# Mutations at the interface of a minibinder and a DUF218 protein

The starting design was a 93-residue, three-helix minibinder set against a DUF218 domain-containing protein from Cyanophyceae.

Target sequence: MVSHVVVTEGLVFREDLAQHYFLSNYFEAVLKQVLKQVSETEKVYISPGNCFDCPESEEDYAAKYLINSRPELKVFVPKTIKDRPYLDTFDNARLLRKWLEQQEQWPLGEVILYCNKPHALRSQLMFKLCGYNVQQVMTSYPELANRTMPLRLVFYHYLPAHLLYELVALVYNVIRFYQSKNSLKN

Starting binder: MSFKEIVEKAIKRFEKFAEKLLKFIKESGEFNIDALDRARILLHDAVEIIYEKAPEVSDEEVEKALEKVSEKYFKEILKLQFNALKKAIKKSK

Computed backbone of the complex, before any changes:
Amino acid sequence: MVSHVVVTEGLVFREDLAQHYFLSNYFEAVLKQVLKQVSETEKVYISPGNCFDCPESEEDYAAKYLINSRPELKVFVPKTIKDRPYLDTFDNARLLRKWLEQQEQWPLGEVILYCNKPHALRSQLMFKLCGYNVQQVMTSYPELANRTMPLRLVFYHYLPAHLLYELVALVYNVIRFYQSKNSLKN
Amino acid sequence: MSFKEIVEKAIKRFEKFAEKLLKFIKESGEFNIDALDRARILLHDAVEIIYEKAPEVSDEEVEKALEKVSEKYFKEILKLQFNALKKAIKKSK
Repeated sequence: MVSHVVVTEGLVFREDLAQHYFLSNYFEAVLKQVLKQVSETEKVYISPGNCFDCPESEEDYAAKYLINSRPELKVFVPKTIKDRPYLDTFDNARLLRKWLEQQEQWPLGEVILYCNKPHALRSQLMFKLCGYNVQQVMTSYPELANRTMPLRLVFYHYLPAHLLYELVALVYNVIRFYQSKNSLKN
Repeated sequence: MSFKEIVEKAIKRFEKFAEKLLKFIKESGEFNIDALDRARILLHDAVEIIYEKAPEVSDEEVEKALEKVSEKYFKEILKLQFNALKKAIKKSK
């Protein structure tokens, strides 16, 4: 039986929406893909995320979005201690696993991972490192006016300093993985 | 609404949320590999506003409009993230 796992993809204030939803367009695109792909008999797990000064967490807003659209969905919002003030994708995977172990639901079996296209490789890697059996990654990208991000603005993110940052961050994540092994074992 | 007004609105919105992100990063003091991706999401939101309200605008016009403000915040975030990593390495010793 396949399980659906959602990577939390950010909050942005949306003044024009009823009930003041704070989901980013990126996160909305991910959740729309979940609504399209998941059957009512399948389980959806939302990874723990940040609040970003919003009244609720990324995972709480995501759950509300899914349930408001399809109230029959089996949506699980983990209740776990957030042990870092600013969670990244590795923390999302690690904390979700910790909660699943506490619920005696680990391992999940086959996983379909839902995330944004620009983050897909890193998200997949982080979840696989945490032991998830990721069989498929469903990527999403916000579609507006059938256009993409201008190339020069995108390439700024990949300047030599940014590339160095990514390489050093990879090493740091390997170190964090070894540090987290003690918390995942017990 | 003129292109100038559309750009000004998009920049103000980006700056508002980029300043909140910077504050959050500074207060946390911790390294977070996703911090630059969060800034990218905010920049994409600003580009979306421009494309939605001025659909015939060229990519070059959008690049020129947002290049300076995006460079400011991405540079500052990168600086903060390297500083946080440096501190984390020192603590592991």

All structures, and every judgement that a mutation raised, lowered or preserved binding, were computed rather than measured. Below, residues belong to the binder unless marked as the target's.

Helix 1 lay across target F13, F52 and Y86. The following loop and the start of helix 2 formed a polar network with target Y86, T89 and R122. Further along, helix 2 covered target Y26 and M149, while helix 3 ran from target R147 and P150 to target Y165 and Y172. Each step began from the current lead, initially this design, and its mutations were kept only if the prediction improved.

## Step 1: L78I

For the L78I variant, predicted affinity held steady. In helix 3, leucine had rested on target Y165, whereas isoleucine met target H162, apparently an even exchange of packing.

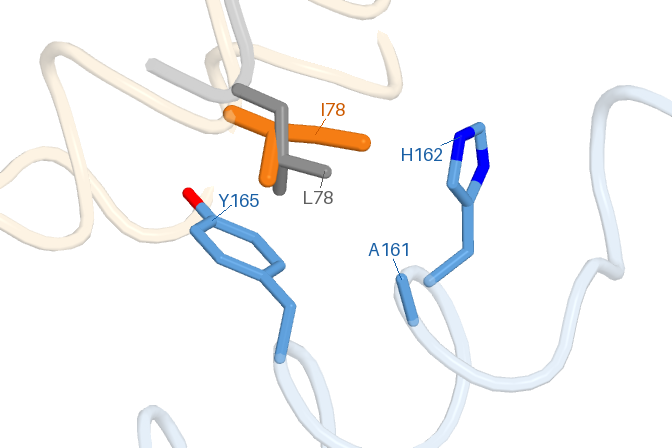
L78I, with the old side chain gray, the new one orange, and target A161, H162 and Y165 blue. In every panel, a dashed line is a polar contact in that particular model; the description keeps to bonds found in a majority of the models.

## Step 2: N32L, A35L, E71D and F74L

This variant was predicted to associate far less readily than the current lead. It could not be placed reliably, leaving its contacts unknown. N32 had hydrogen-bonded to the backbone of target Y86 and L87, which a leucine side chain cannot do. That loss may have mattered, but F74 had also leaned on target H157, and no mutation was isolated. A35 and E71 had made little or no contact.

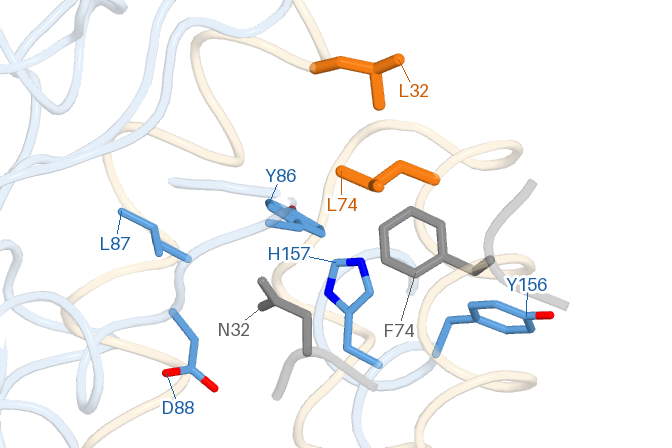
N32L and F74L, laid onto the earlier design's pose, with target Y86, L87, D88 and H157.

## Step 3: S28D and R40G

What S28D and R40G did to predicted binding was strengthen it, and the variant became the current lead. At the end of helix 1, D28 kept serine's contact with target P85, reached target Y86 and formed a salt bridge with target R84. R40 had only grazed the target, and glycine made no steady contact. The new charge pair was a plausible cause, although removing the arginine may also have helped.

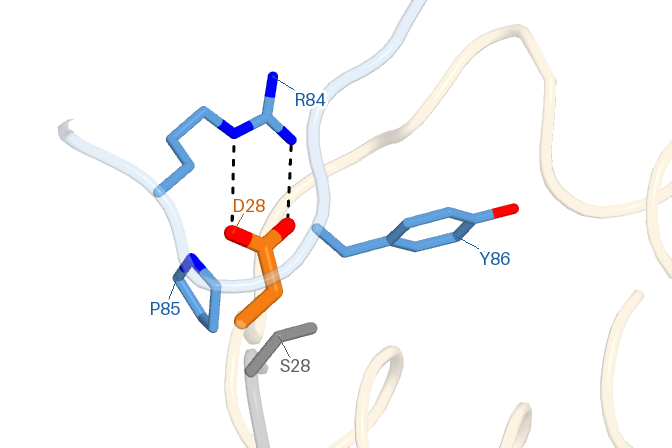
S28D beside target R84, P85 and Y86.

## Step 4: R13Y, I25E, E30Q and D37T

When these mutations were applied, predicted binding fell sharply, and no dependable model of the complex emerged. D37T removed the charge that had paired with target R122, and I25E put a carboxylate where a nonpolar side chain had met target Y86. Either could have been costly, as could replacing R13, which had bonded to the backbone of target F13. E30 had been marginal.

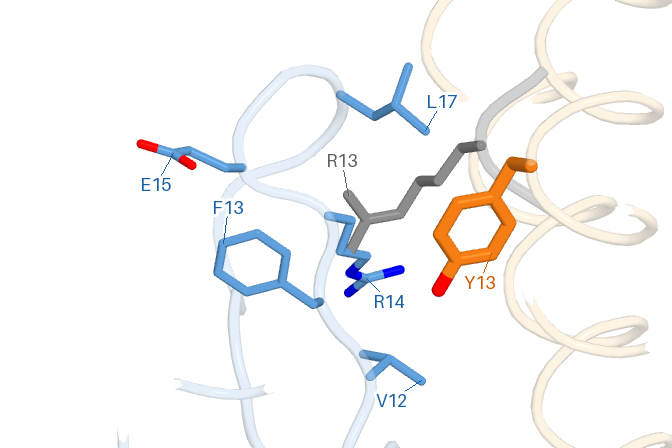
R13Y near target V12, F13 and R14.

## Step 5: I33S, R38I, E63T and F74W

Computed affinity remained about level for this variant. S33 replaced isoleucine's packing with further hydrogen bonding to target D88 and R122, while I38 gave up arginine's salt bridge to target E58. T63 lost a hydrogen bond to the backbone of target R152 but reached target L153, and position 74 shifted from target Y158 to H157. Gains and losses may have cancelled.

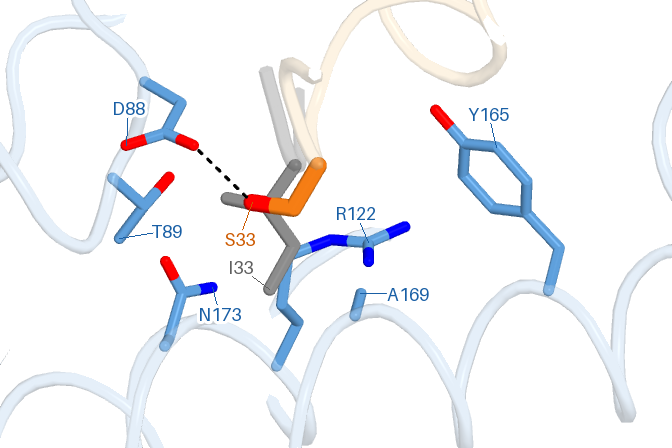
I33S among target D88, R122 and A169.

## Step 6: F24Y and E67I

The double mutant was expected to associate about as readily as the current lead. Y24 stayed against target F52 and Y86 and hydrogen-bonded to target D53, which lost its salt bridge with binder K23. I67 traded a salt bridge to target R152 for nonpolar contact with target L153 and Y156.

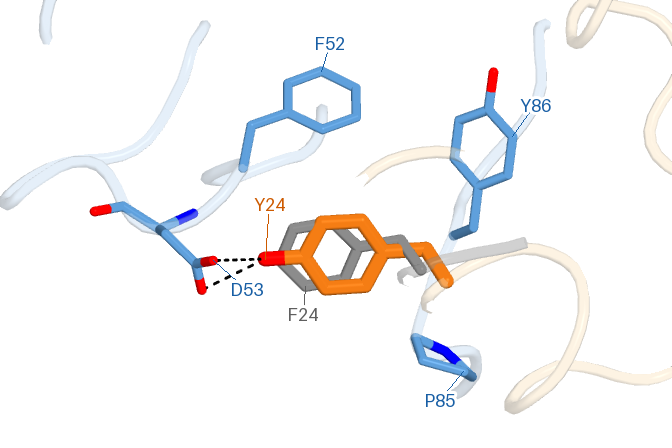
F24Y with target F52, D53, P85 and Y86.

## Step 7: E30H

E30H left predicted binding much as it was. Glutamate had only brushed target R84, and histidine did little more than skim target R84 and Y172, suggesting that this loop position was peripheral.

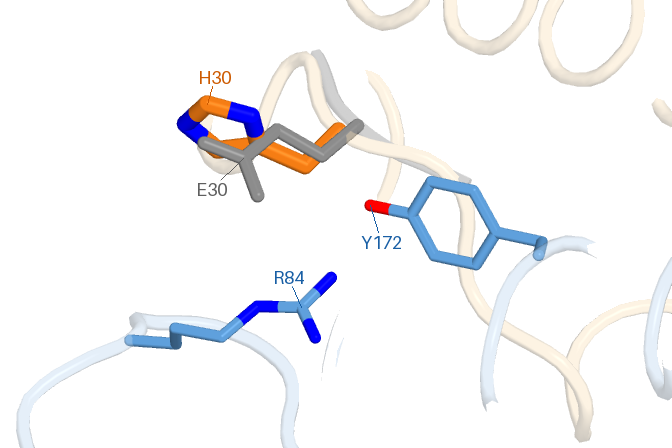
E30H near target R84 and Y172.

## Step 8: F17N

With F17N applied, predicted binding rose greatly, and the variant became the current lead. In helix 1, phenylalanine had simply rested against target F13. Asparagine touched both target V12 and F13 and hydrogen-bonded to the latter's backbone. Binder R13 relinquished that backbone and formed a salt bridge with target D16. A small amide evidently suited this loop better than a ring, perhaps because it satisfied the backbone and freed the arginine.

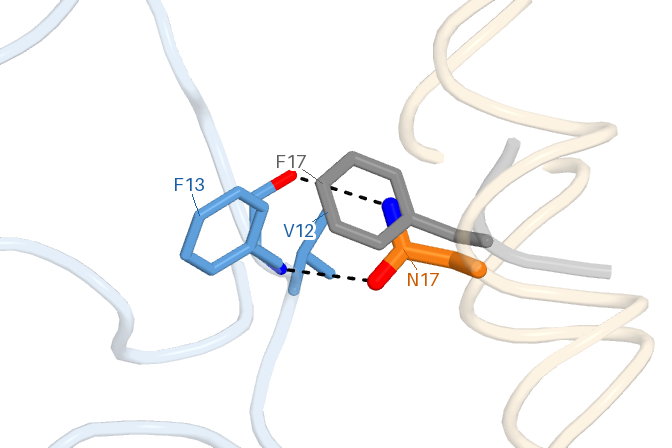
F17N beside target V12 and F13.

## Step 9: F31W and V57R

For this pair, modelled affinity held steady. Both loop positions hydrogen-bonded through their own backbones, 31 to target R84 and 57 to target R147, and those bonds survived. Tryptophan covered the same target residues as phenylalanine: Y165, A169 and Y172.

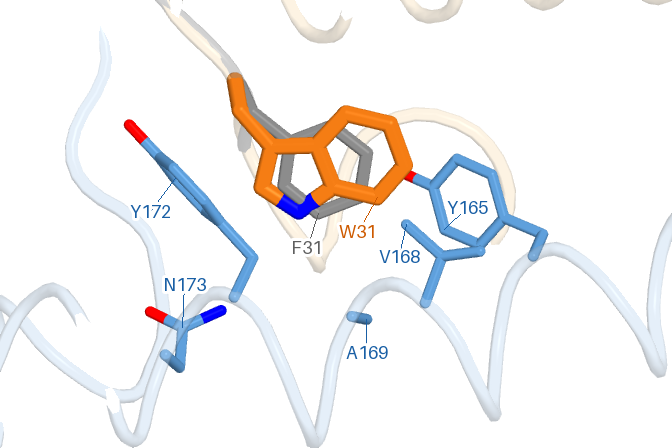
F31W against target Y165, A169 and Y172.

## Step 10: K16R, K20V, E48D and V57A

This variant was predicted to associate about as readily as the current lead. V20 settled against target F52 and D53, which lysine had scarcely reached, and D48 gained a hydrogen bond to target N25. Possibly offsetting this, R16 lacked lysine's salt bridge to target E15. A57 kept the backbone bond to target R147.

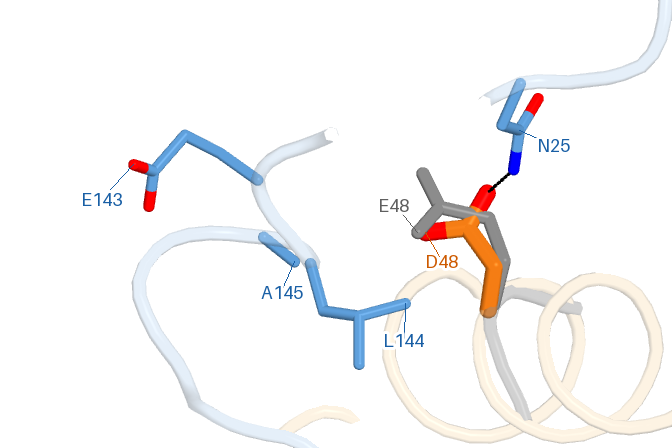
E48D near target N25 and L144.

## Step 11: N17D, L21I, L36Y and E67Y

Together these mutations weakened predicted binding. D17 lost the bond to the backbone of target F13, consistent with aspartate lacking asparagine's hydrogen-bond donor. However, I21 also withdrew from target Y86, and Y67 gave up the salt bridge to target R152, so the cause was not isolated. Y36 spread onto target A161 and H162 without rescuing the variant.

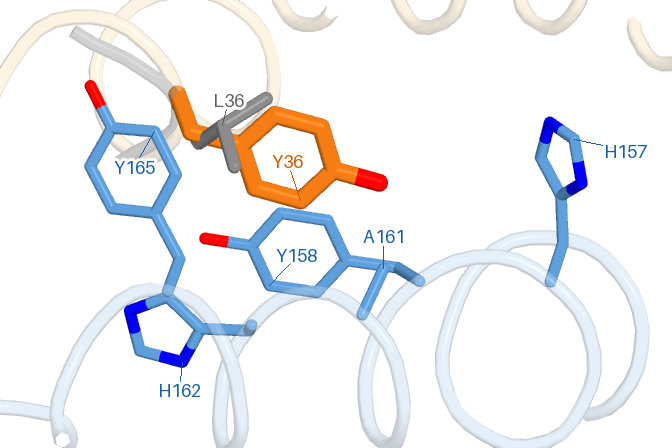
L36Y with target A161, H162 and Y165.

## Step 12: D59E

When D59E was introduced, computed binding stayed flat. At the start of helix 3, the longer acid remained on target P150 and exchanged a salt bridge with target R147 for a hydrogen bond to target T148, seemingly of similar worth.

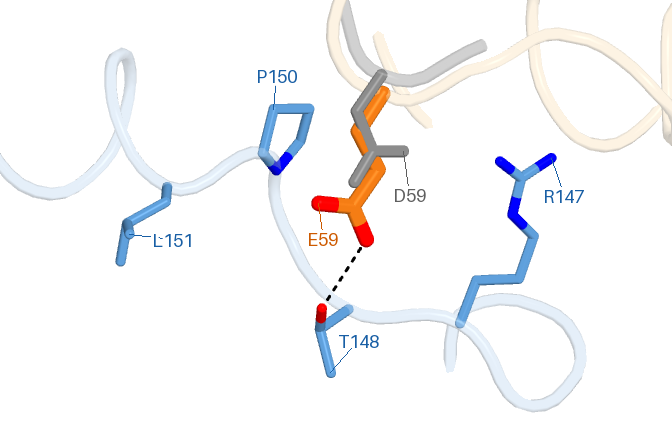
D59E beside target R147, T148 and P150.

## Step 13: D34L and E67H

For this variant, predicted affinity declined. At the start of helix 2, D34 had hydrogen-bonded to both the side chain and the backbone of target T89, whereas leucine merely touched target D88. H67 left target R152 to bond with target H157. Since step 6 had tolerated losing the E67 salt bridge, D34L was the likelier cause.

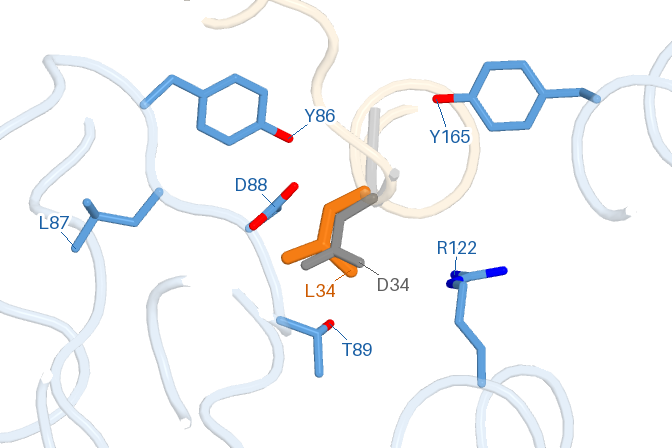
D34L among target D88, T89 and R122.

## Step 14: R13E, L43Q, V47I and F74I

The resulting binder was expected to associate less readily than the current lead. R13E turned a salt bridge with target D16 into a meeting of negative charges. Packing also thinned, as Q43 lost target M149, I47 lost target L144 and P150, and I74 lost target H157. Repulsion and poorer nonpolar coverage may both have contributed.

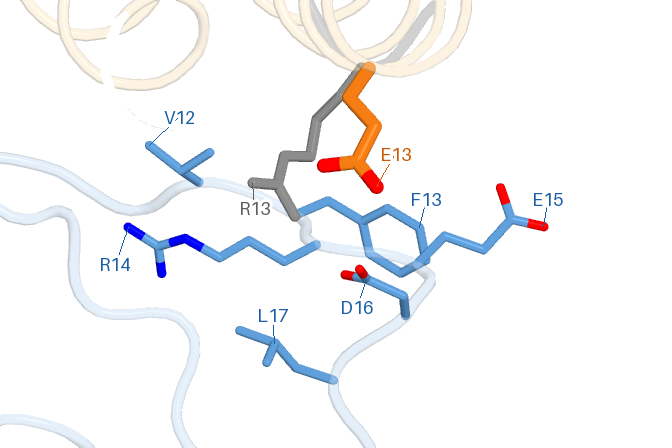
R13E near target V12, R14 and D16.

## Step 15: K20V, F24W, E48S and D59E

What this combination did to modelled binding was strengthen it, making it the current lead. V20 lay on target F52 and D53, while W24 left target F52 and Y86 for P85 and hydrogen-bonded to target D53. S48 bonded to target N25, and E59 to target T148. Similar contacts had brought no net gain in steps 6, 10 and 12, so the benefit may have come from tryptophan or serine specifically, or from the combination.

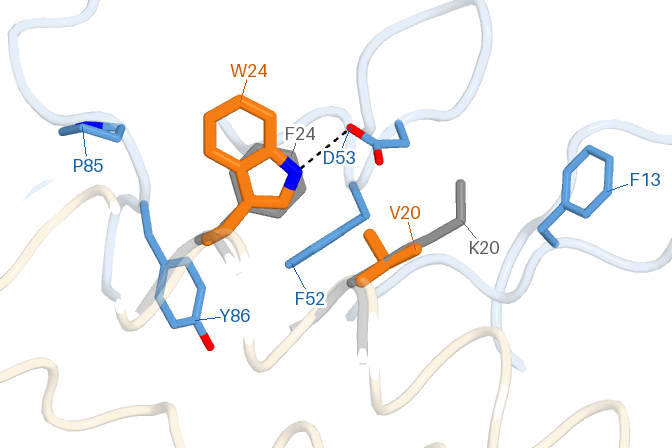
F24W and K20V with target F52, D53, P85 and Y86.

## Step 16: L36K and E67M

With L36K and E67M applied, predicted binding stayed flat. K36 preserved leucine's contact with target Y165, presumably through its aliphatic stem, and paired with target E166. M67 lay against target R152 and L153 but could not keep glutamate's salt bridge, so a charge pair was lost as another formed.

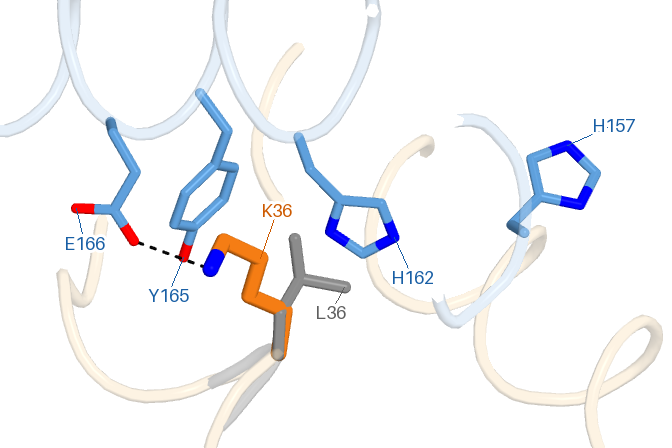
L36K near target H162, Y165 and E166.

## Step 17: N17W, W24T, D34T and A39V

For this variant, computed affinity declined steeply. W17 still touched target V12 and F13 but lost the backbone hydrogen bond. T24 abandoned target D53 and P85 for Y86. T34 preserved the bonding to target T89 but lacked the charge to pair with target R122. Position 39 stayed out of steady contact. Several polar anchors thus vanished together, and their shares could not be separated.

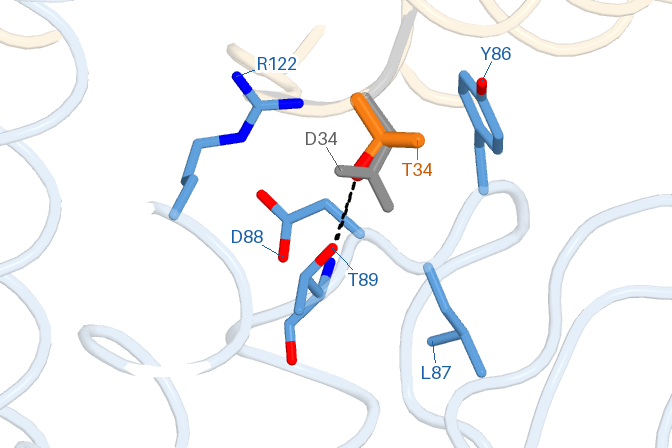
D34T with target D88, T89 and R122.

## Step 18: E63V

The E63V variant was predicted to associate about as readily as the current lead. Glutamate had hydrogen-bonded to the backbone of target L151 and R152. Valine could not, but it stayed on target P150 and R152 and added target L153, which may have compensated.

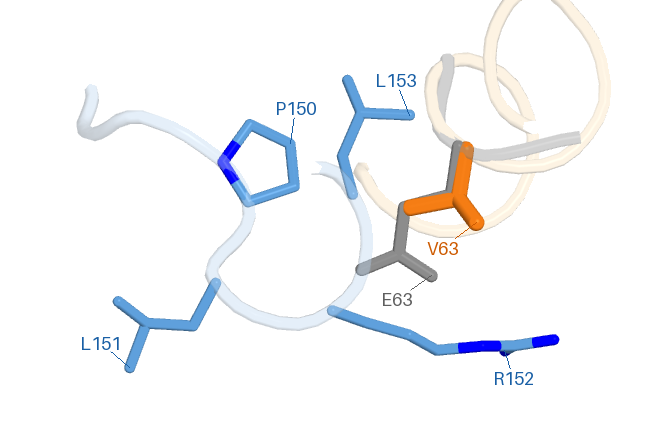
E63V beside target P150, L151, R152 and L153.

## The design with F17N, K20V, F24W, S28D, R40G, E48S and D59E

The best design overall came from step 15 and retained the mutations of steps 3 and 8. It was predicted to bind far better than the starting design, with a confidently modelled interface.

Final binder: MSFKEIVEKAIKRFEKNAEVLLKWIKEDGEFNIDALDRAGILLHDAVSIIYEKAPEVSEEEVEKALEKVSEKYFKEILKLQFNALKKAIKKSK

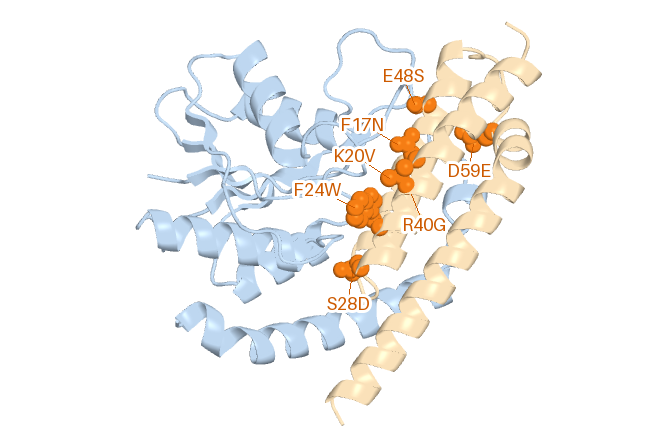
The whole final complex, with the target pale blue, the binder pale orange and the side chains that differ from the start as orange spheres.

The predictions most clearly favored asparagine at position 17, a small neutral side chain able to bond to the backbone of target F13. Elsewhere in helix 1, with evidence only from combinations, they favored an acid at 28 facing target R84, tryptophan at 24 and valine at 20 around target D53, and arginine at 13 near target D16. Glycine at 40, serine at 48 and glutamate at 59 accompanied gains without being shown to cause them.

At the centre, the favored designs kept N32 against the backbone of target Y86, and the acids D34 and D37 by target T89 and R122. Nonpolar side chains surrounded this network: L21 and I25 on target Y86, an aromatic at 31 on target Y165 and Y172, and L43 and V47 on target M149. Positions 30, 57, 59, 63, 67 and 78 tolerated substitution.

The predictions disfavored combinations that stripped the central polar groups, placed aspartate or tryptophan at 17, set an acid beside target D16, or put polar side chains at 25 or 43.